# Side-chain requirements for a nanobody against Csm2

The helical site considered here, on the CRISPR system Cms protein Csm2 from Desulfobacterales, places nonpolar side chains among charged and polar ones. A binder must cover the former without depriving the latter of hydrogen-bonding partners. All structures and outcomes below came from computational prediction rather than measurement, and may not reflect real binding.

Target sequence: MNFWKDKEKGHVNAELFSKEAERMAEKLGNEGKNFKGKIDKNKSSQIRKFYDELVRLADEVRHAPERWPLIEPRVHMLVAKAAYASGRGLVSDGFRGFIQDGATSVSNPEELQIWKDYFESIIGFFKMKYPKD

Starting nanobody, numbered sequentially rather than by antibody convention: EVQLVESGGGLVQAGGSLGLSCSASGLEFSMSLMGWYRQAPGKQREFVARIILEIITNYADTVKGRFTISRDNAKNTVYLQMNSLKPEDTAVYYCSSLDFDNETYWGQGTLVTVSS

Co-folded model of the target and the binder:
């Protein structure tokens, strides 16, 4: 997962919030559809559980950045939760991979905020395409 | 009740190796994030290594390449193989677990002393 256009200058990869988020939302929709085109995996309620936890973690570290060593293991725990949800058929392998890539790529509080905003953008595009799932 | 019990600590010469183990009970071991932390005298507890699921590992920079974390879910046990030990590795080593409810559990610790 590529958070930076220029990491040394603090320039965020803005394509995460547009082109990449739209591409990921389309992928999750395609993987989540059944034969009738209805979302069966990757329902908004399942994806939002992961997003809501990511928001809580991002908020906690924003208020207390020195706590990052205590927050990081909870970010990594999302990998196990996504694998469990995938094994039960609730989310697609593409979603499991998205969580794994994000959680293992984030190394500091600022990158956690970028990942949260990227995930929020994905949900926005997904909800636009599948408003009643 | 969750219990984490470390073993394998002891005295070892610099450049030597030592293997730690941590037996876990009272938790869903295969779904728990397992880890090792250490605390040297007069210092704060610091992260050493963690293992997510079976093979996804993360290490502190100070131990990368020398230490290896692994787990055996059938035995509810997590391991820390420590190679190329340095006097700076002298510490009490603590096993940790993080469950799906974000509850953290700690073992009592095992002392590792690395002599020069």
């Amino acid at each position: 997962m590529n958070f930076w256009k220029d990491k040394e200058k603090g320039h965020v990869n803005a394509e995460l919030f547009s082109k990449e988020a739209e591409r990921m939302a389309e992928k999750l929709g395609n993987e989540g559809k059944n034969f009738k085109g209805k979302i069966d995996k990757n329902k908004s309620s399942q994806i939002r559980k992961f997003y809501d936890e990511l928001v809580r973690l991002a908020d906690e570290v924003r208020h207390a950045p020195e706590r990052w060593p205590l927050i990081e293991p909870r970010v990594h725990m999302l990998v196990a939760k996504a694998a469990y949800a995938s094994g039960r058929g609730l989310v697609s392998d593409g979603f499991r991979g998205f969580i794994q890539d994000g959680a293992t790529s984030v190394s500091n509080p600022e990158e956690l905020q970028i990942w949260k905003d990227y995930f929020e953008s994905i949900i926005g595009f997904f909800k636009m395409k599948y408003p009643k799932d | 009740e969750v219990q984490l019990v470390e073993s394998g600590g002891g005295l070892v010469q610099a450049g030597g190796s030592l293997g730690l183990s941590c037996s876990a009970s009272g938790l869903e071991f295969s779904m728990s994030l397992m880890g090792w932390y250490r605390q040297a005298p007069g210092k704060q507890r610091e992260f050493v290594a963690r293992i997510i699921l079976e093979i996804i590992t993360n290490y502190a920079d100070t131990v990368k390449g020398r230490f290896t974390i692994s787990r055996d879910n059938a035995k509810n046990t997590v391991y820390l193989q420590m190679n190329s030990l340095k006097p700076e590795d002298t510490a009490v080593y603590y096993c940790s677990s993080l469950d799906f409810d974000n509850e953290t559990y700690w073992g009592q610790g095992t002392l590792v002393t690395v002599s020069s």

Initially, the binder's three complementarity-determining regions (CDRs) lay mainly along the target stretch from Glu72 to Tyr84. Each candidate was made from the best design so far.

## 1. Leu33Tyr and Ile56Leu

With Leu33Tyr and Ile56Leu installed, the nanobody was predicted to be a far inferior binder. Leu33 in CDR1 had rested against target Pro73, His76 and Met77, and Ile56 in CDR2 against target Gln100. The candidate could not be placed reliably and was discarded. Tyrosine may have been too bulky, although neither substitution was tested alone.

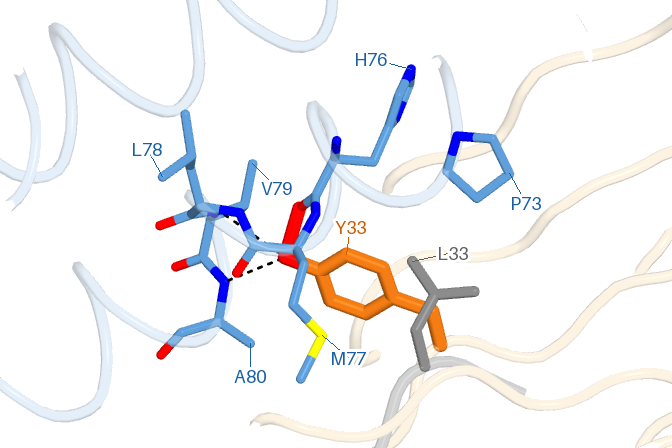
Binder Leu33Tyr near target Pro73, His76 and Met77, with the old side chain gray, the new one orange and target residues blue. Throughout, dashed lines are the polar contacts of just the one model drawn; the text counts only contacts that most of the models share.

## 2. Arg50Phe and Leu53Trp

For Arg50Phe and Leu53Trp in CDR2, predicted affinity declined sharply from the starting design, which was retained. Arg50 had formed a salt bridge with target Glu72, while Leu53 covered target Ala80 and Ala83. No dependable pose emerged, but phenylalanine cannot supply that salt bridge, and tryptophan may have crowded the helix.

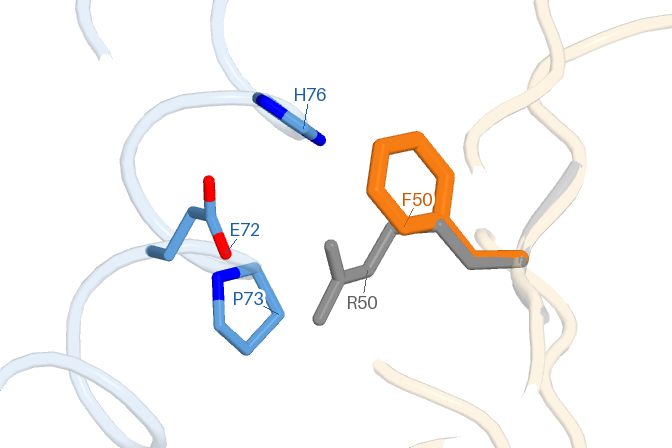
Binder Arg50Phe, laid onto the earlier design's pose, near target Glu72, Pro73 and His76.

## 3. Met31Phe and Phe100Met

Met31Phe and Phe100Met together helped modelled binding, and both were carried forward. Phe31 in CDR1 kept the contact with target Tyr84, possibly benefiting from aromatic packing. In CDR3, Met100 retained target Met77, Lys81 and Tyr84 but lost Ala80 and a backbone hydrogen bond to Lys81, which instead bonded to binder Asn102.

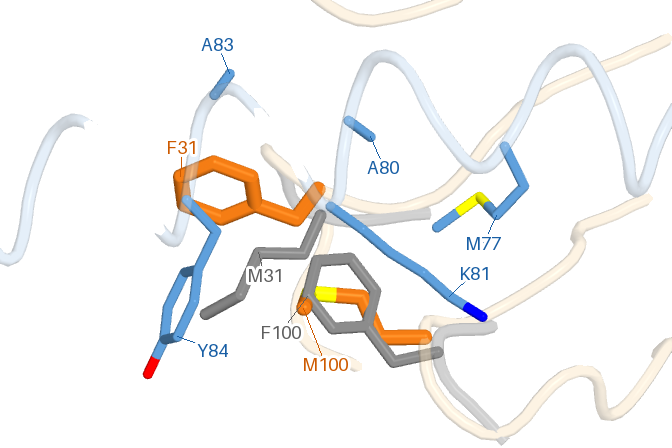
Binder Phe100Met and Met31Phe near target Met77, Lys81 and Tyr84.

## 4. Leu33Ile, Ile52Val and Asn102Tyr

The candidate bearing Leu33Ile, Ile52Val and Asn102Tyr was expected to bind more avidly than the best design so far, and replaced it. Tyr102 in CDR3 preserved asparagine's hydrogen bond to target Glu53, exchanged the one to Lys81 for one to the Arg74 backbone, and lay against Glu53, Arg74 and Met77. Ile33 lost target Pro73, Val52 in CDR2 drew back from target His76, and binder Arg50 lost its salt bridge. Tyrosine's broader packing, with new contacts from binder Leu53 and Ile56 to target Val79, may have outweighed these losses.

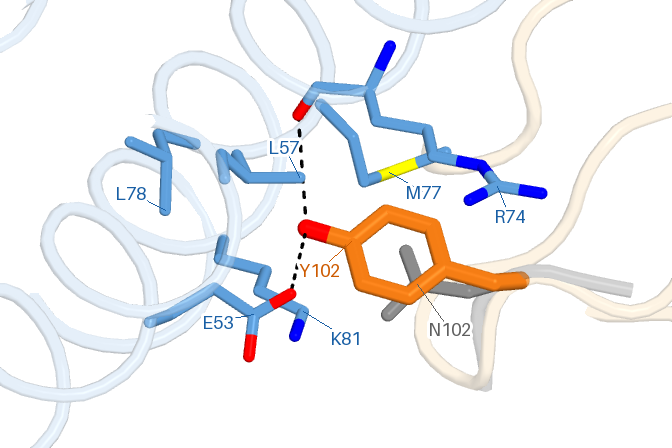
Binder Asn102Tyr near target Glu53, Arg74 and Met77.

## 5. Asn58Lys

With Asn58Lys installed in CDR2, the nanobody was predicted to be a superior binder, and the substitution was kept. Asparagine had only grazed target His76, whereas the longer, positively charged lysine formed a salt bridge with target Glu72. Binder Arg50 also regained its bridge to that glutamate, suggesting that charge complementarity underlay the gain.

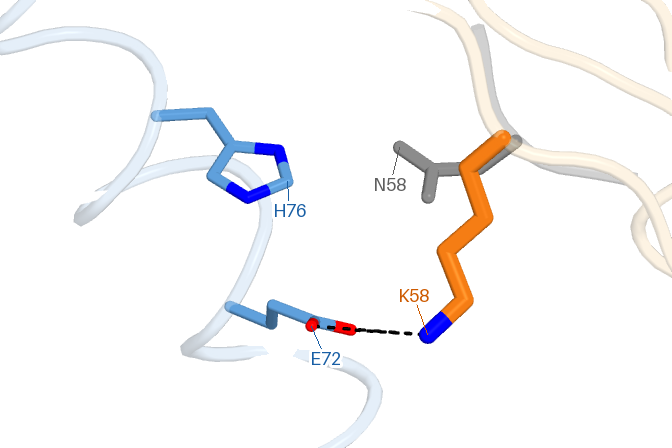
Binder Asn58Lys near target Glu72 and His76.

## 6. Lys58Leu and Asp99Arg

For Lys58Leu and Asp99Arg, computed affinity fell far below that of the best design so far. Leucine gave up the salt bridge and scarcely reached target Glu72, a plausible cause. Position 99 in CDR3 only brushed target Met77 before and after, although its charge reversal may also have mattered.

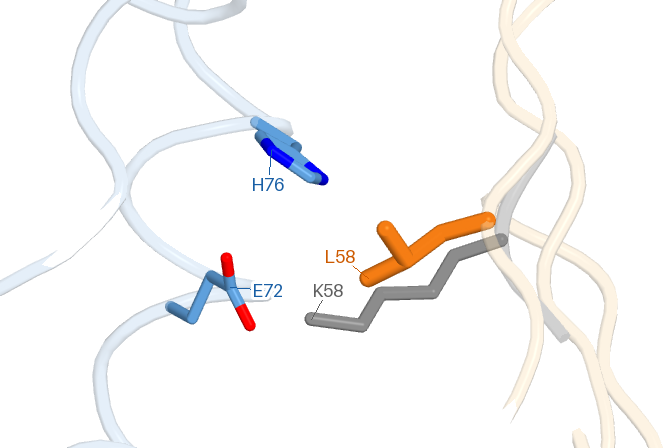
Binder Lys58Leu near target Glu72 and His76.

## 7. Ile33Leu, Ile56Val and Tyr102Pro

Ile33Leu, Ile56Val and Tyr102Pro severely hurt predicted binding and left the pose uncertain. Ile33 had contacted target His76 and Met77, and Ile56 target Val79 and Thr104, but their replacements were conservative. Proline seemed the likelier cause, since it lacks tyrosine's means of reaching target Glu53 and constrains the backbone.

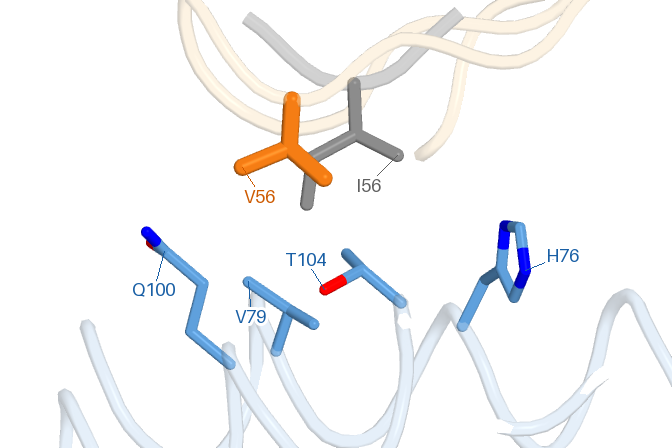
Binder Ile56Val near target Val79, Gln100 and Thr104.

## 8. Ile33Pro, Leu53Arg and Lys58Arg

The candidate bearing Ile33Pro, Leu53Arg and Lys58Arg was expected to bind far less avidly, and yielded no trustworthy complex. Arg58 preserved the positive charge, but Arg53 introduced one where leucine had covered the target's nonpolar Val79, Ala80 and Ala83. That mismatch, or distortion of CDR1 by proline, could have been responsible.

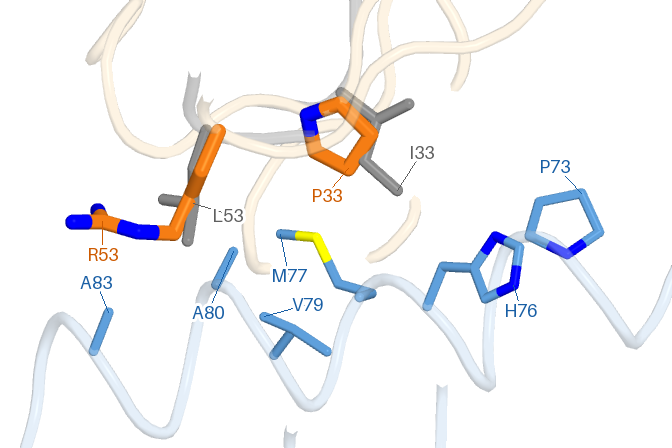
Binder Leu53Arg and Ile33Pro near target His76, Met77, Val79, Ala80 and Ala83.

## 9. Leu98Ile, Asp99Leu and Tyr102Ile

With Leu98Ile, Asp99Leu and Tyr102Ile in CDR3, the nanobody was predicted to be a much poorer binder, and its placement was unresolved. Leu98 had lain against target Pro73 and Met77, and Tyr102 had hydrogen-bonded to target Glu53. Isoleucine's side chain cannot make that bond, and added β-branching may have altered the loop.

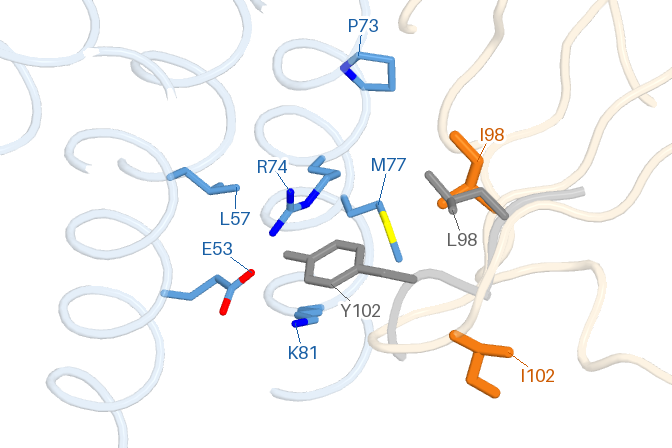
Binder Tyr102Ile and Leu98Ile near target Glu53, Pro73, Arg74 and Met77.

## 10. Phe31Ile and Asp99Val

For Phe31Ile and Asp99Val, modelled affinity declined steeply. Phe31 had spanned target Ala83 and Tyr84, whereas isoleucine reached only Tyr84. Position 99 remained marginal to the interface, but neighbouring binder Met100 lost the backbone hydrogen bond to target Lys81 that it had by then recovered. Both reduced packing and a shifted loop may have contributed.

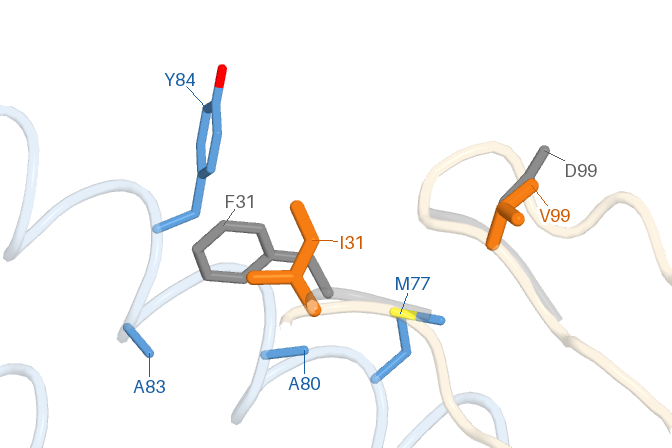
Binder Phe31Ile and Asp99Val near target Met77, Ala83 and Tyr84.

## 11. Ile33Tyr and Tyr102Trp

Ile33Tyr and Tyr102Trp greatly weakened predicted binding, and no reliable arrangement was found. Both enlarged side chains that already adjoined target Met77, so crowding was plausible. Tryptophan also lacked the hydroxyl suited to target Glu53.

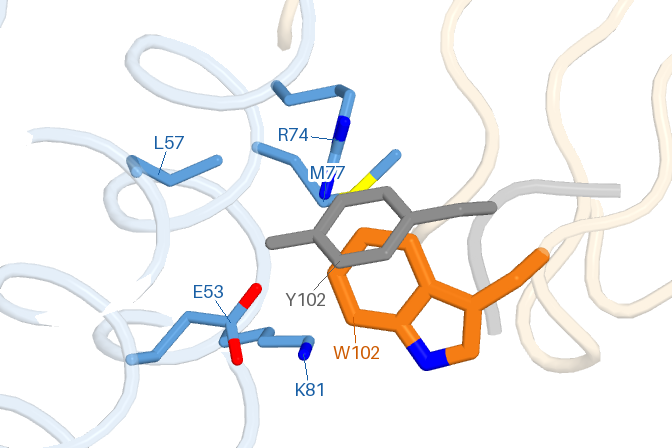
Binder Tyr102Trp, laid onto the earlier design's pose, near target Glu53, Arg74 and Met77.

## 12. Ile33Met and Met100Leu

The candidate bearing Ile33Met and Met100Leu was expected to bind about as well as the best design so far, which remained candidate 5. Existing contacts at both positions survived, while Met33 added target Pro73 and Leu100 added target Ala80. Similarly sized nonpolar residues thus appeared tolerated, but the extra contacts brought no evident advantage.

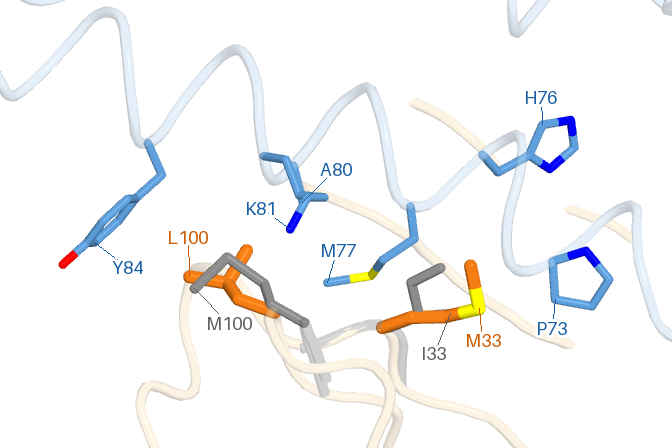
Binder Met100Leu and Ile33Met near target Pro73, Met77, Ala80 and Tyr84.

## 13. Ile56Val and Leu98Met

With Ile56Val and Leu98Met installed, the nanobody was predicted to be a better binder, and both were adopted. Val56 kept target Thr104 and exchanged Val79 for Gln100, while Met98 met target Pro73 and Met77 as leucine had. The benefit may have been indirect, because binder Arg50 gained a hydrogen bond to target His76 and binder Val52 settled against target Val79.

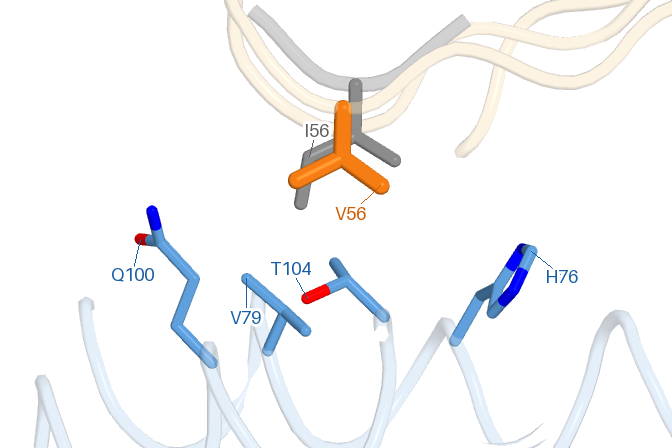
Binder Ile56Val near target His76, Val79, Gln100 and Thr104.

## 14. Phe31Ile and Asp99Leu

For Phe31Ile and Asp99Leu, computed affinity dropped far below that of candidate 13. Ile31 lost the ring's contacts with target Ala83 and Tyr84 and merely skimmed Met77 and Ala80. Leu99, like aspartate, hardly met target Met77. Loss of the ring was the visible explanation, but a role for aspartate could not be excluded.

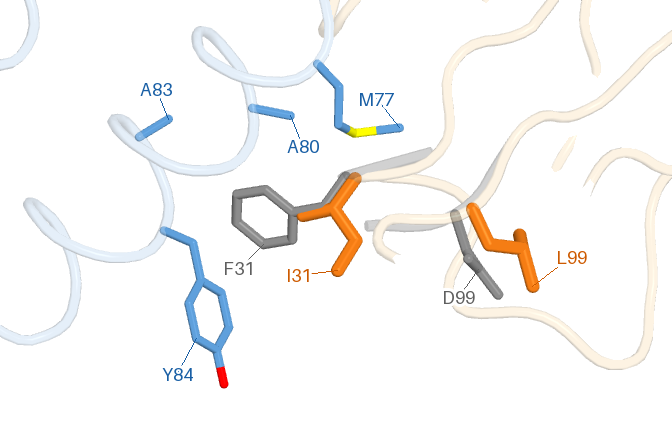
Binder Phe31Ile and Asp99Leu near target Met77, Ala80, Ala83 and Tyr84.

## 15. Val56Trp

Val56Trp was approximately neutral for predicted binding and was not retained. Tryptophan kept target Thr104 and contacted His76 instead of Gln100. Meanwhile, binder Arg50 lost its salt bridge and binder Leu53 lost target Ala83, perhaps offsetting any benefit of the larger side chain.

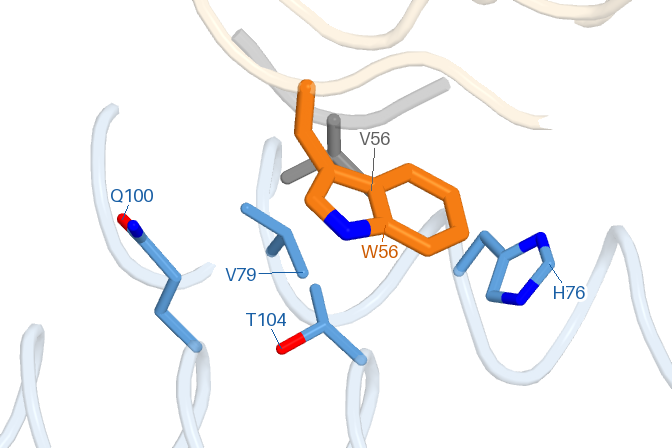
Binder Val56Trp near target His76, Gln100 and Thr104.

## 16. Lys58Ser and Met98Leu

The candidate bearing Lys58Ser and Met98Leu was expected to bind less avidly than the best design so far. Short, neutral serine forfeited the salt bridge to target Glu72. Leu98 still contacted target Pro73 and Met77, but binder Arg50 lost its hydrogen bond to target His76. Either loss could have explained the decline.

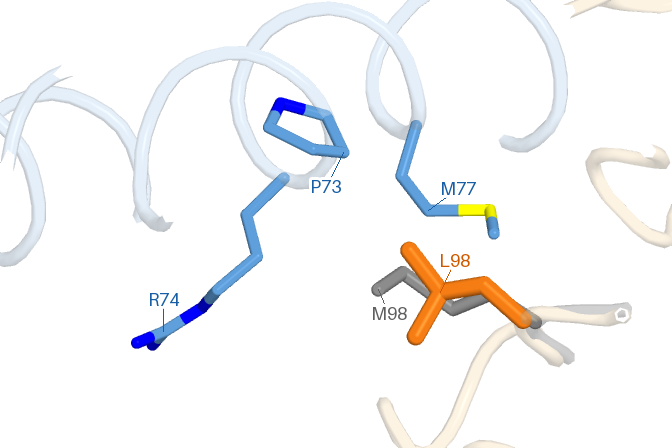
Binder Met98Leu near target Pro73, Arg74 and Met77.

## The resulting design and the preferences of the site

Candidate 13 was the best overall and was predicted to bind far better than the starting nanobody. It carried Met31Phe, Leu33Ile, Ile52Val, Ile56Val, Asn58Lys, Leu98Met, Phe100Met and Asn102Tyr.

Final sequence: EVQLVESGGGLVQAGGSLGLSCSASGLEFSFSIMGWYRQAPGKQREFVARIVLEIVTKYADTVKGRFTISRDNAKNTVYLQMNSLKPEDTAVYYCSSMDMDYETYWGQGTLVTVSS

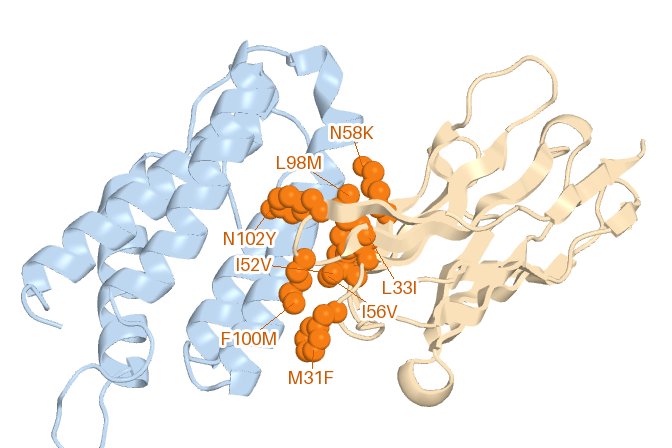
The final complex, with the target pale blue, the binder pale orange and side chains that differ from the start as orange spheres.

The predictions favored moderately sized nonpolar side chains at the centre of the interface. Binder positions 33, 98 and 100 surrounded target Met77, while 52 and 53 covered target Val79, Ala80 and Ala83. Position 56 accommodated either valine or tryptophan. Aromatic residues were favored on the flanks, with binder Phe31 against target Tyr84 and binder Tyr102 hydrogen-bonded to target Glu53. Positive charge from binder Arg50 and Lys58 suited target Glu72, and Asn58Lys was the only gain traced to a single substitution.

The predictions disfavored candidates that removed either positive charge, replaced Phe31 or Tyr102, or placed tyrosine or proline at 33 or tryptophan or arginine at 53. Every candidate lacking binder Asp99 also fared poorly, despite its slight contact. Because all these substitutions came in combinations, each is a provisional caution.